Antibody variants against an Ssb-like OB-fold protein

The starting design is an antibody Fv that sits across strands, loops and a helical segment of its target, a single-stranded DNA binding protein with an Ssb-like OB-fold domain from the TACK group.

Target sequence: MSDIKEGDNEINIEAEVVEKSYAREVRSKYGRVLMVADATLKDETGKITMTLWNEQVKQVMVGDKVKIENGYAKSFRNILQLSTGKYGKLTVI

Starting design: VH: QITLKESGPTLVKPTQTLTLTCTFSGFSLSTPGVRMSWIRQPPGKALEWLASINSNDAKLYNPSLKSRLTVTKDTSKNQVVLTMTNMDPVDTATYYCARLHGGVFDYWGQGTLVTVSS VL: DIQMTQSPSSLSTSVGDRVTITCRASQDILILLAWYQQKPGKAPKLLIYDASKLQSGVASRFSGSGSGTDFTFTISSLQPEDVATYFCQQKLINSPTFGQGTKLEIK

In silico complex, binder last:
């Protein structure tokens, strides 16, 4: 994961969840209420912050190993963040 | 049909170590998002979560009891084992195993009463 | 860390009555709350998750509502088989905690 840069897509990694924020509500640009949390993922090369959405927030616990398929990376306020978006998938393995 | 069953001693002496086994059927621990958990209930008191474990050996413990607890699994036998050290009369409770899925405990064992007494 | 406080501690009412039990969280837990039924001598049974969603196979007389810190569990018309203790549980964090329970009896 240390090779992940802003703008990367088709990201496929497996990692351990080492931290997770409390869930909170946010409003999408289309007015929908969404549940969000931030997780810190770690592998042997480093850490990355991942944004968890809705069911992902409910499914992921600290200490889980997760698989990300077709993820993408985007910076927010100079913090690189991983997300699955509409087309990616998070699996607790 | 999903079933869970606790087994182990019903009487232990103070300072002894308790070992309980949960045997489950009707699902695999490798089912995504499933965790096996231990929960106790002292007579007439609230449920208290103790520990959880998933198929990847990720373990979570109640922080107030973490130094006394160990949870392990044997996937080939569909078993999860709780070990709790330095038992005391205040640890007298019914001990349940339960399946954690989606943050809730959707299936529970019958429970086993463990009495800690000299 | 997150304390769950139920009210009342016990309740005695008649068949057919509406029953209301409340649960208060020590901090905002959004809708991340479940309700369980525990009949005497039995293990708990999940009734409601995410504050208001009915678990499969659970009778429609059971319902839940609320968000944030204040939650309500309702039995619309009490039946004899509903004699039990009812518990709430938060699922906001990895260390789930339970309310102390509300013992429901029939007069």

All structures and binding effects described here are computed with a model, not measured. Numbering is sequential along each chain.

The heavy chain covers target Met61, Gly63, Asp64, Lys65 and Ile93. The light chain lies over target Tyr22 to Glu25 and Met35, and pairs its Asp50 with target Lys58. Each variant is compared with the parent sequence, the best design up to that point.

Under the variant combining heavy-chain G33R and N54I with light-chain L32D, interaction with the target is predicted to be strongly disfavoured. In the parent, heavy-chain Gly33 in CDR-H1 grazes target Val92, heavy-chain Asn54 in CDR-H2 hydrogen-bonds to target Asp64, and light-chain Leu32 in CDR-L1 rests on target Met35 and Lys58. The variant cannot be placed reliably, and no single edit can be blamed.

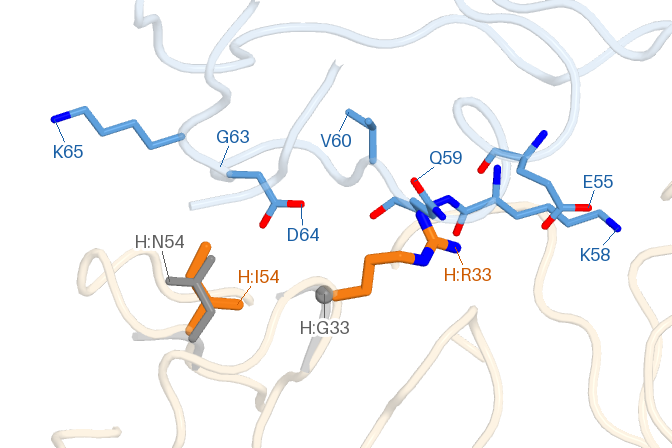
Heavy-chain G33R and N54I are laid onto the parent's pose near target Gly63, Asp64 and Lys65, with old side chains gray, new ones orange and target residues blue. Here and below, any dashes link polar atoms that lie close in one sampled model; some don't hold up in repeat predictions, and the text doesn't count them.

The binder with light-chain D50Q is a much weaker predicted hit than the parent sequence. Glutamine removes the CDR-L2 charge that forms a salt bridge with target Lys58. No dependable pose emerges, but the loss suggests that this charge pair matters.

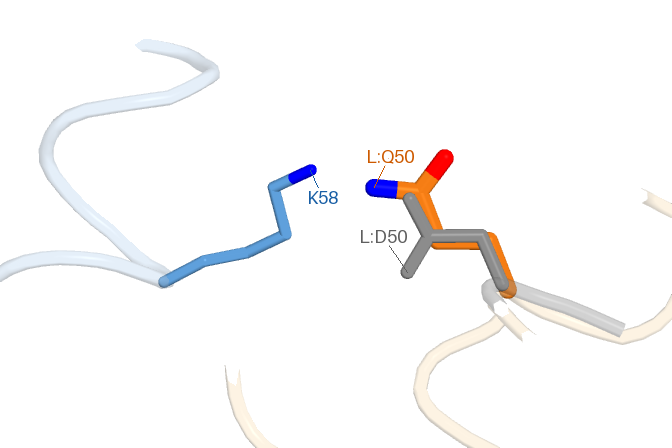
Light-chain D50Q is shown with target Lys58.

For light-chain L92N, the prediction in short is much better binding. Leucine at this CDR-L3 position lies against target Tyr22 and Ala23, whereas asparagine keeps the Ala23 contact and hydrogen-bonds to its backbone. A compact polar group may suit this loop. Elsewhere, heavy-chain Pro32 meets target Ile93 and heavy-chain Asn54 bonds to the target Gly63 backbone, while heavy-chain Asn56 loses its bond to target Ile93 and light-chain Asn94 leaves target Met61. This variant becomes the parent sequence.

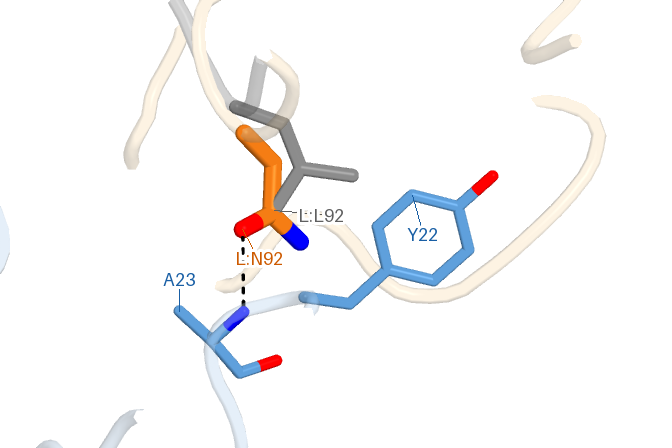
Light-chain L92N is shown with target Tyr22 and Ala23.

As a result of heavy-chain P32W, modelled affinity falls steeply. The CDR-H1 proline rests on target Ile93. Tryptophan may be too bulky there, or may loosen a loop that proline stiffens, but the variant gives no trustworthy structure to settle the matter.

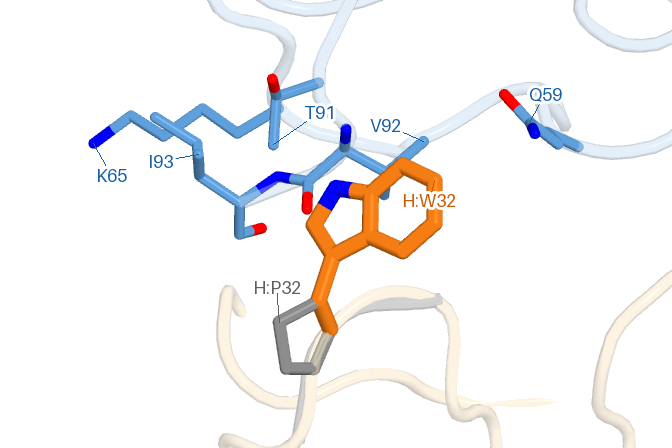
Heavy-chain P32W is laid onto the parent's pose near target Lys65, Val92 and Ile93.

The light-chain L32F variant is computed to be strongly affinity-reducing. Phenylalanine keeps the leucine's contacts with target Met35 and Lys58 and also reaches Ala23 and Val57. These added contacts do not explain the loss, although the rigid ring may crowd a space that leucine fits.

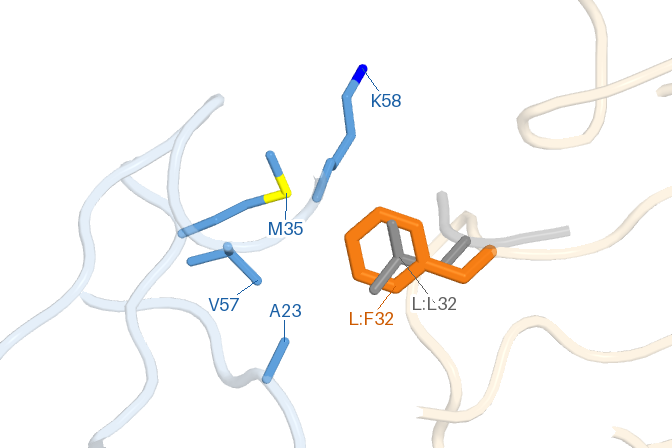
Light-chain L32F is shown with target Ala23, Met35, Val57 and Lys58.

The model estimates that light-chain N92I diminishes binding. Isoleucine still touches target Ala23, but its side chain cannot hydrogen-bond to the backbone. The missing bond, the extra nonpolar bulk or both may be responsible, and asparagine stays.

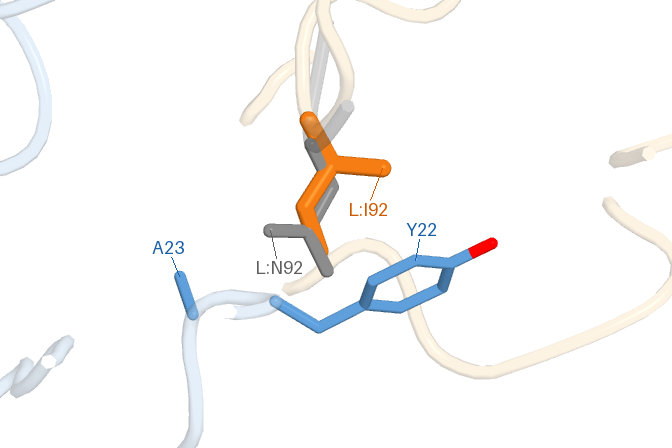
Light-chain N92I is shown with target Tyr22 and Ala23.

Under the variant combining heavy-chain H101T and G102M with light-chain I93S, interaction is predicted to be strongly favoured. In CDR-H3, Gly102 only brushes target Lys58, whereas methionine lies against the helical Lys58 and Gln59; position 101 has no lasting contact in either form. Light-chain Ser93 touches target Tyr22 as isoleucine does, and heavy-chain Leu60 gains contact with target Val62. Covering the helix is a plausible source of the gain, but no edit is tested alone. All three enter the parent sequence.

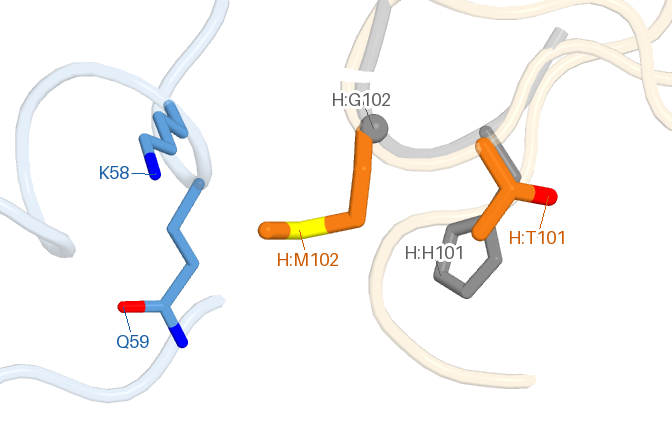
Heavy-chain G102M and H101T are shown with target Lys58 and Gln59.

The binder with heavy-chain R35H is a stronger predicted hit than the parent sequence. The CDR-H1 arginine touches target Met61, bonds to the Val62 backbone and forms a salt bridge with Asp64. Histidine keeps the Met61 contact and hydrogen-bonds to Asp64. The contacts alone do not explain the gain; perhaps a shorter, mostly neutral side chain costs less to bury. The edit is carried forward.

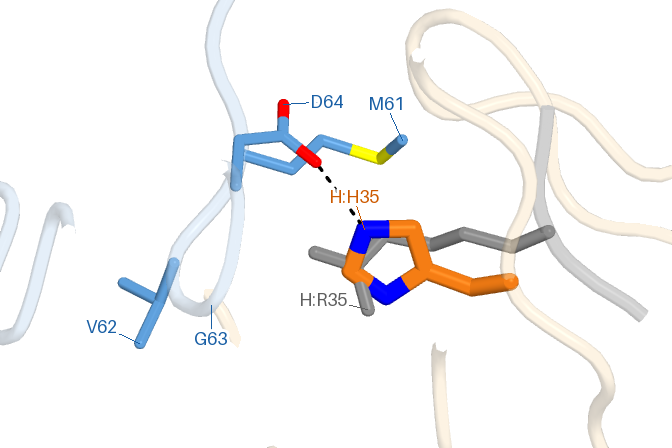
Heavy-chain R35H is shown with target Met61, Val62, Gly63 and Asp64.

For light-chain Q27M, the prediction in short is little change. Both side chains reach from CDR-L1 to target Tyr22, which suggests that the ring accepts a polar or a nonpolar neighbour here. The parent keeps glutamine.

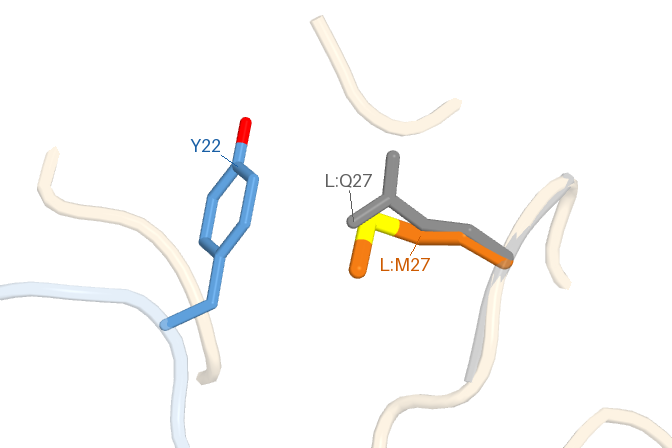
Light-chain Q27M is shown with target Tyr22.

With light-chain N92V, modelled affinity roughly holds. Valine preserves the contacts with target Tyr22 and Ala23 but loses the backbone hydrogen bond, while heavy-chain Asn56 picks up target Lys65. The bond thus seems dispensable in this parent. Since leucine and isoleucine fare worse than asparagine in earlier backgrounds, modest size may matter more than polarity. Asparagine is retained.

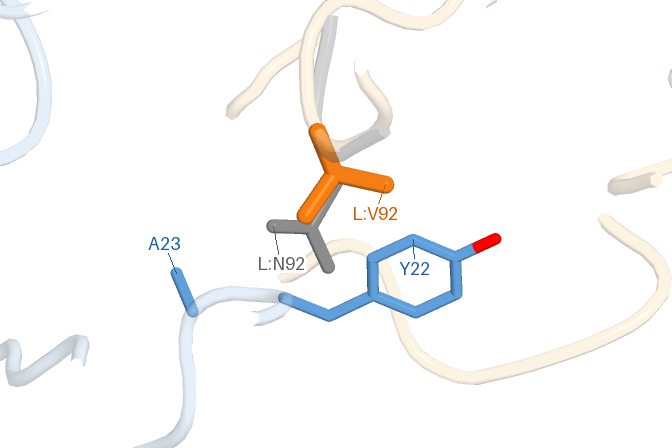
Light-chain N92V is shown with target Tyr22 and Ala23.

The heavy-chain M102Y variant is computed to be about affinity-neutral. Tyrosine covers target Lys58 and Gln59 as methionine does, so this helical surface appears to accept either a flexible chain or a ring. Methionine stays.

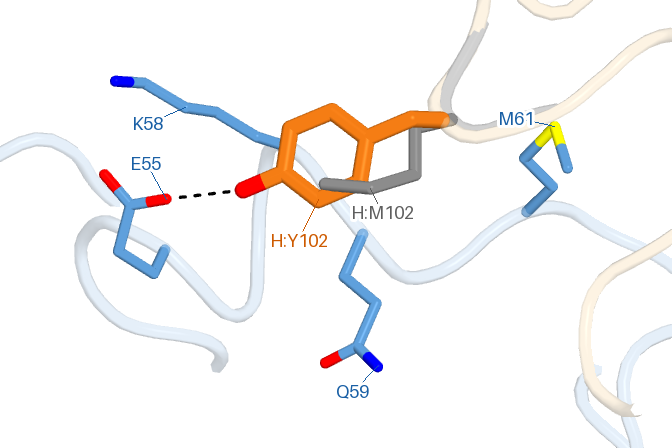
Heavy-chain M102Y is shown with target Glu55, Lys58, Gln59 and Met61.

The model estimates that heavy-chain L60M leaves binding essentially unchanged. Both residues give CDR-H2 a hydrophobic contact with target Val62, and their similar volume probably makes them interchangeable. The edit is not adopted.

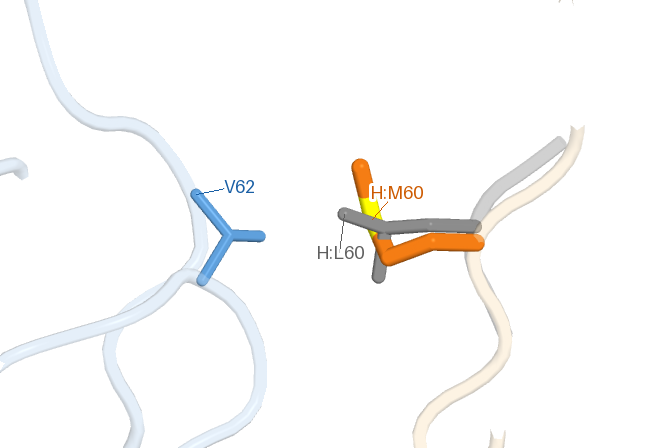
Heavy-chain L60M is shown with target Val62.

Under the light-chain I31L variant, interaction is expected to be largely unaffected. Either isomer rests on target Met35 from CDR-L1, apparently regardless of where it branches. The parent keeps isoleucine.

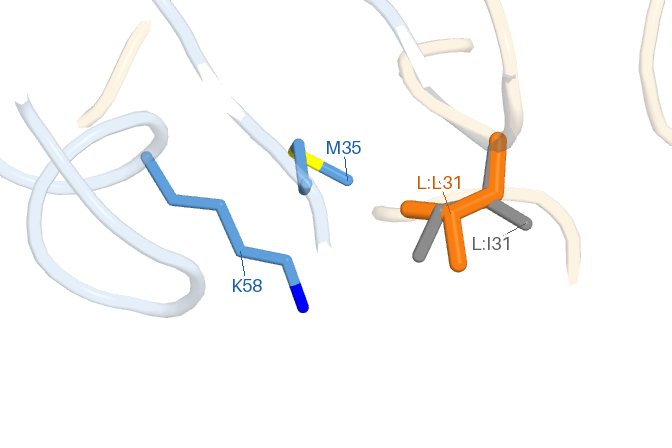
Light-chain I31L is shown with target Met35 and Lys58.

The binder with heavy-chain L60I is predicted to be comparable to the parent sequence. Contact with target Val62 again persists, suggesting that hydrophobic character counts for more than exact shape. Leucine remains.

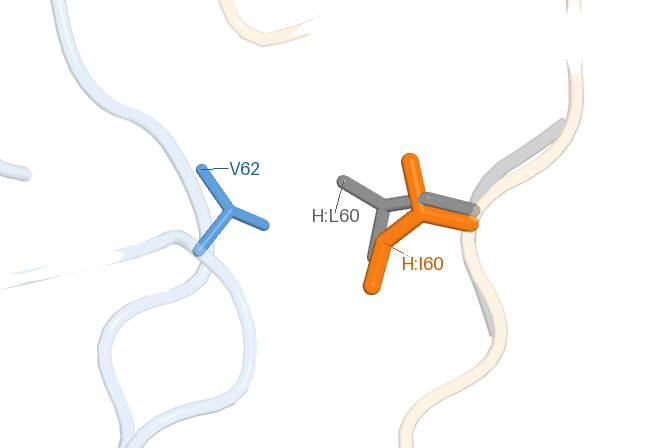
Heavy-chain L60I is shown with target Val62.

For heavy-chain A58S with light-chain D50G and N92S, the prediction in short is worse binding. Heavy-chain Ser58 in CDR-H2 keeps the alanine's contact with target Gly63. Light-chain Gly50 gives up both packing and salt bridge with target Lys58, and light-chain Ser92 loses target Ala23 and only skims Tyr22. The decline agrees with the D50Q result, but the edits cannot be separated, and none is kept.

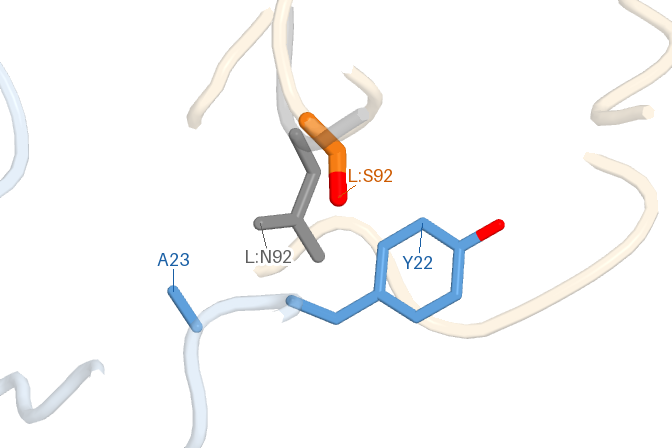
Light-chain N92S is shown with target Tyr22 and Ala23.

The best design overall carries heavy-chain R35H, H101T and G102M with light-chain L92N and I93S. It is predicted to bind far better than the starting design, and its interface is modelled with confidence.

Final design: VH: QITLKESGPTLVKPTQTLTLTCTFSGFSLSTPGVHMSWIRQPPGKALEWLASINSNDAKLYNPSLKSRLTVTKDTSKNQVVLTMTNMDPVDTATYYCARLTMGVFDYWGQGTLVTVSS VL: DIQMTQSPSSLSTSVGDRVTITCRASQDILILLAWYQQKPGKAPKLLIYDASKLQSGVASRFSGSGSGTDFTFTISSLQPEDVATYFCQQKNSNSPTFGQGTKLEIK

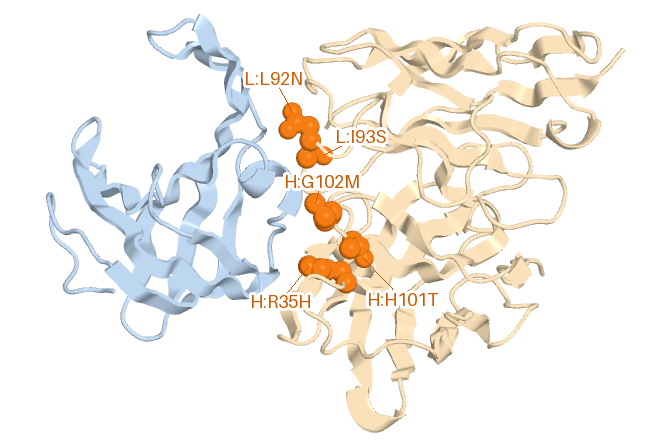
The whole final complex is shown with the target pale blue, the binder pale orange and the side chains that differ from the start as orange spheres.

On the light chain, the predictions favour aspartate at 50 opposite target Lys58, leucine at 32 against target Met35, and a compact residue at 92, asparagine or valine, beside target Tyr22 and Ala23. On the heavy chain, they favour proline at 32 against target Ile93 and histidine over arginine at 35 beside target Met61 and Asp64. Methionine or tyrosine at heavy-chain 102 suits target Lys58 and Gln59, at least alongside heavy-chain Thr101 and light-chain Ser93. Heavy-chain 60 and light-chain 27 and 31 tolerate the similarly sized replacements tried. The predictions argue against removing the charge at light-chain 50, placing leucine or isoleucine at light-chain 92, or putting a large aromatic residue at position 32 of either chain.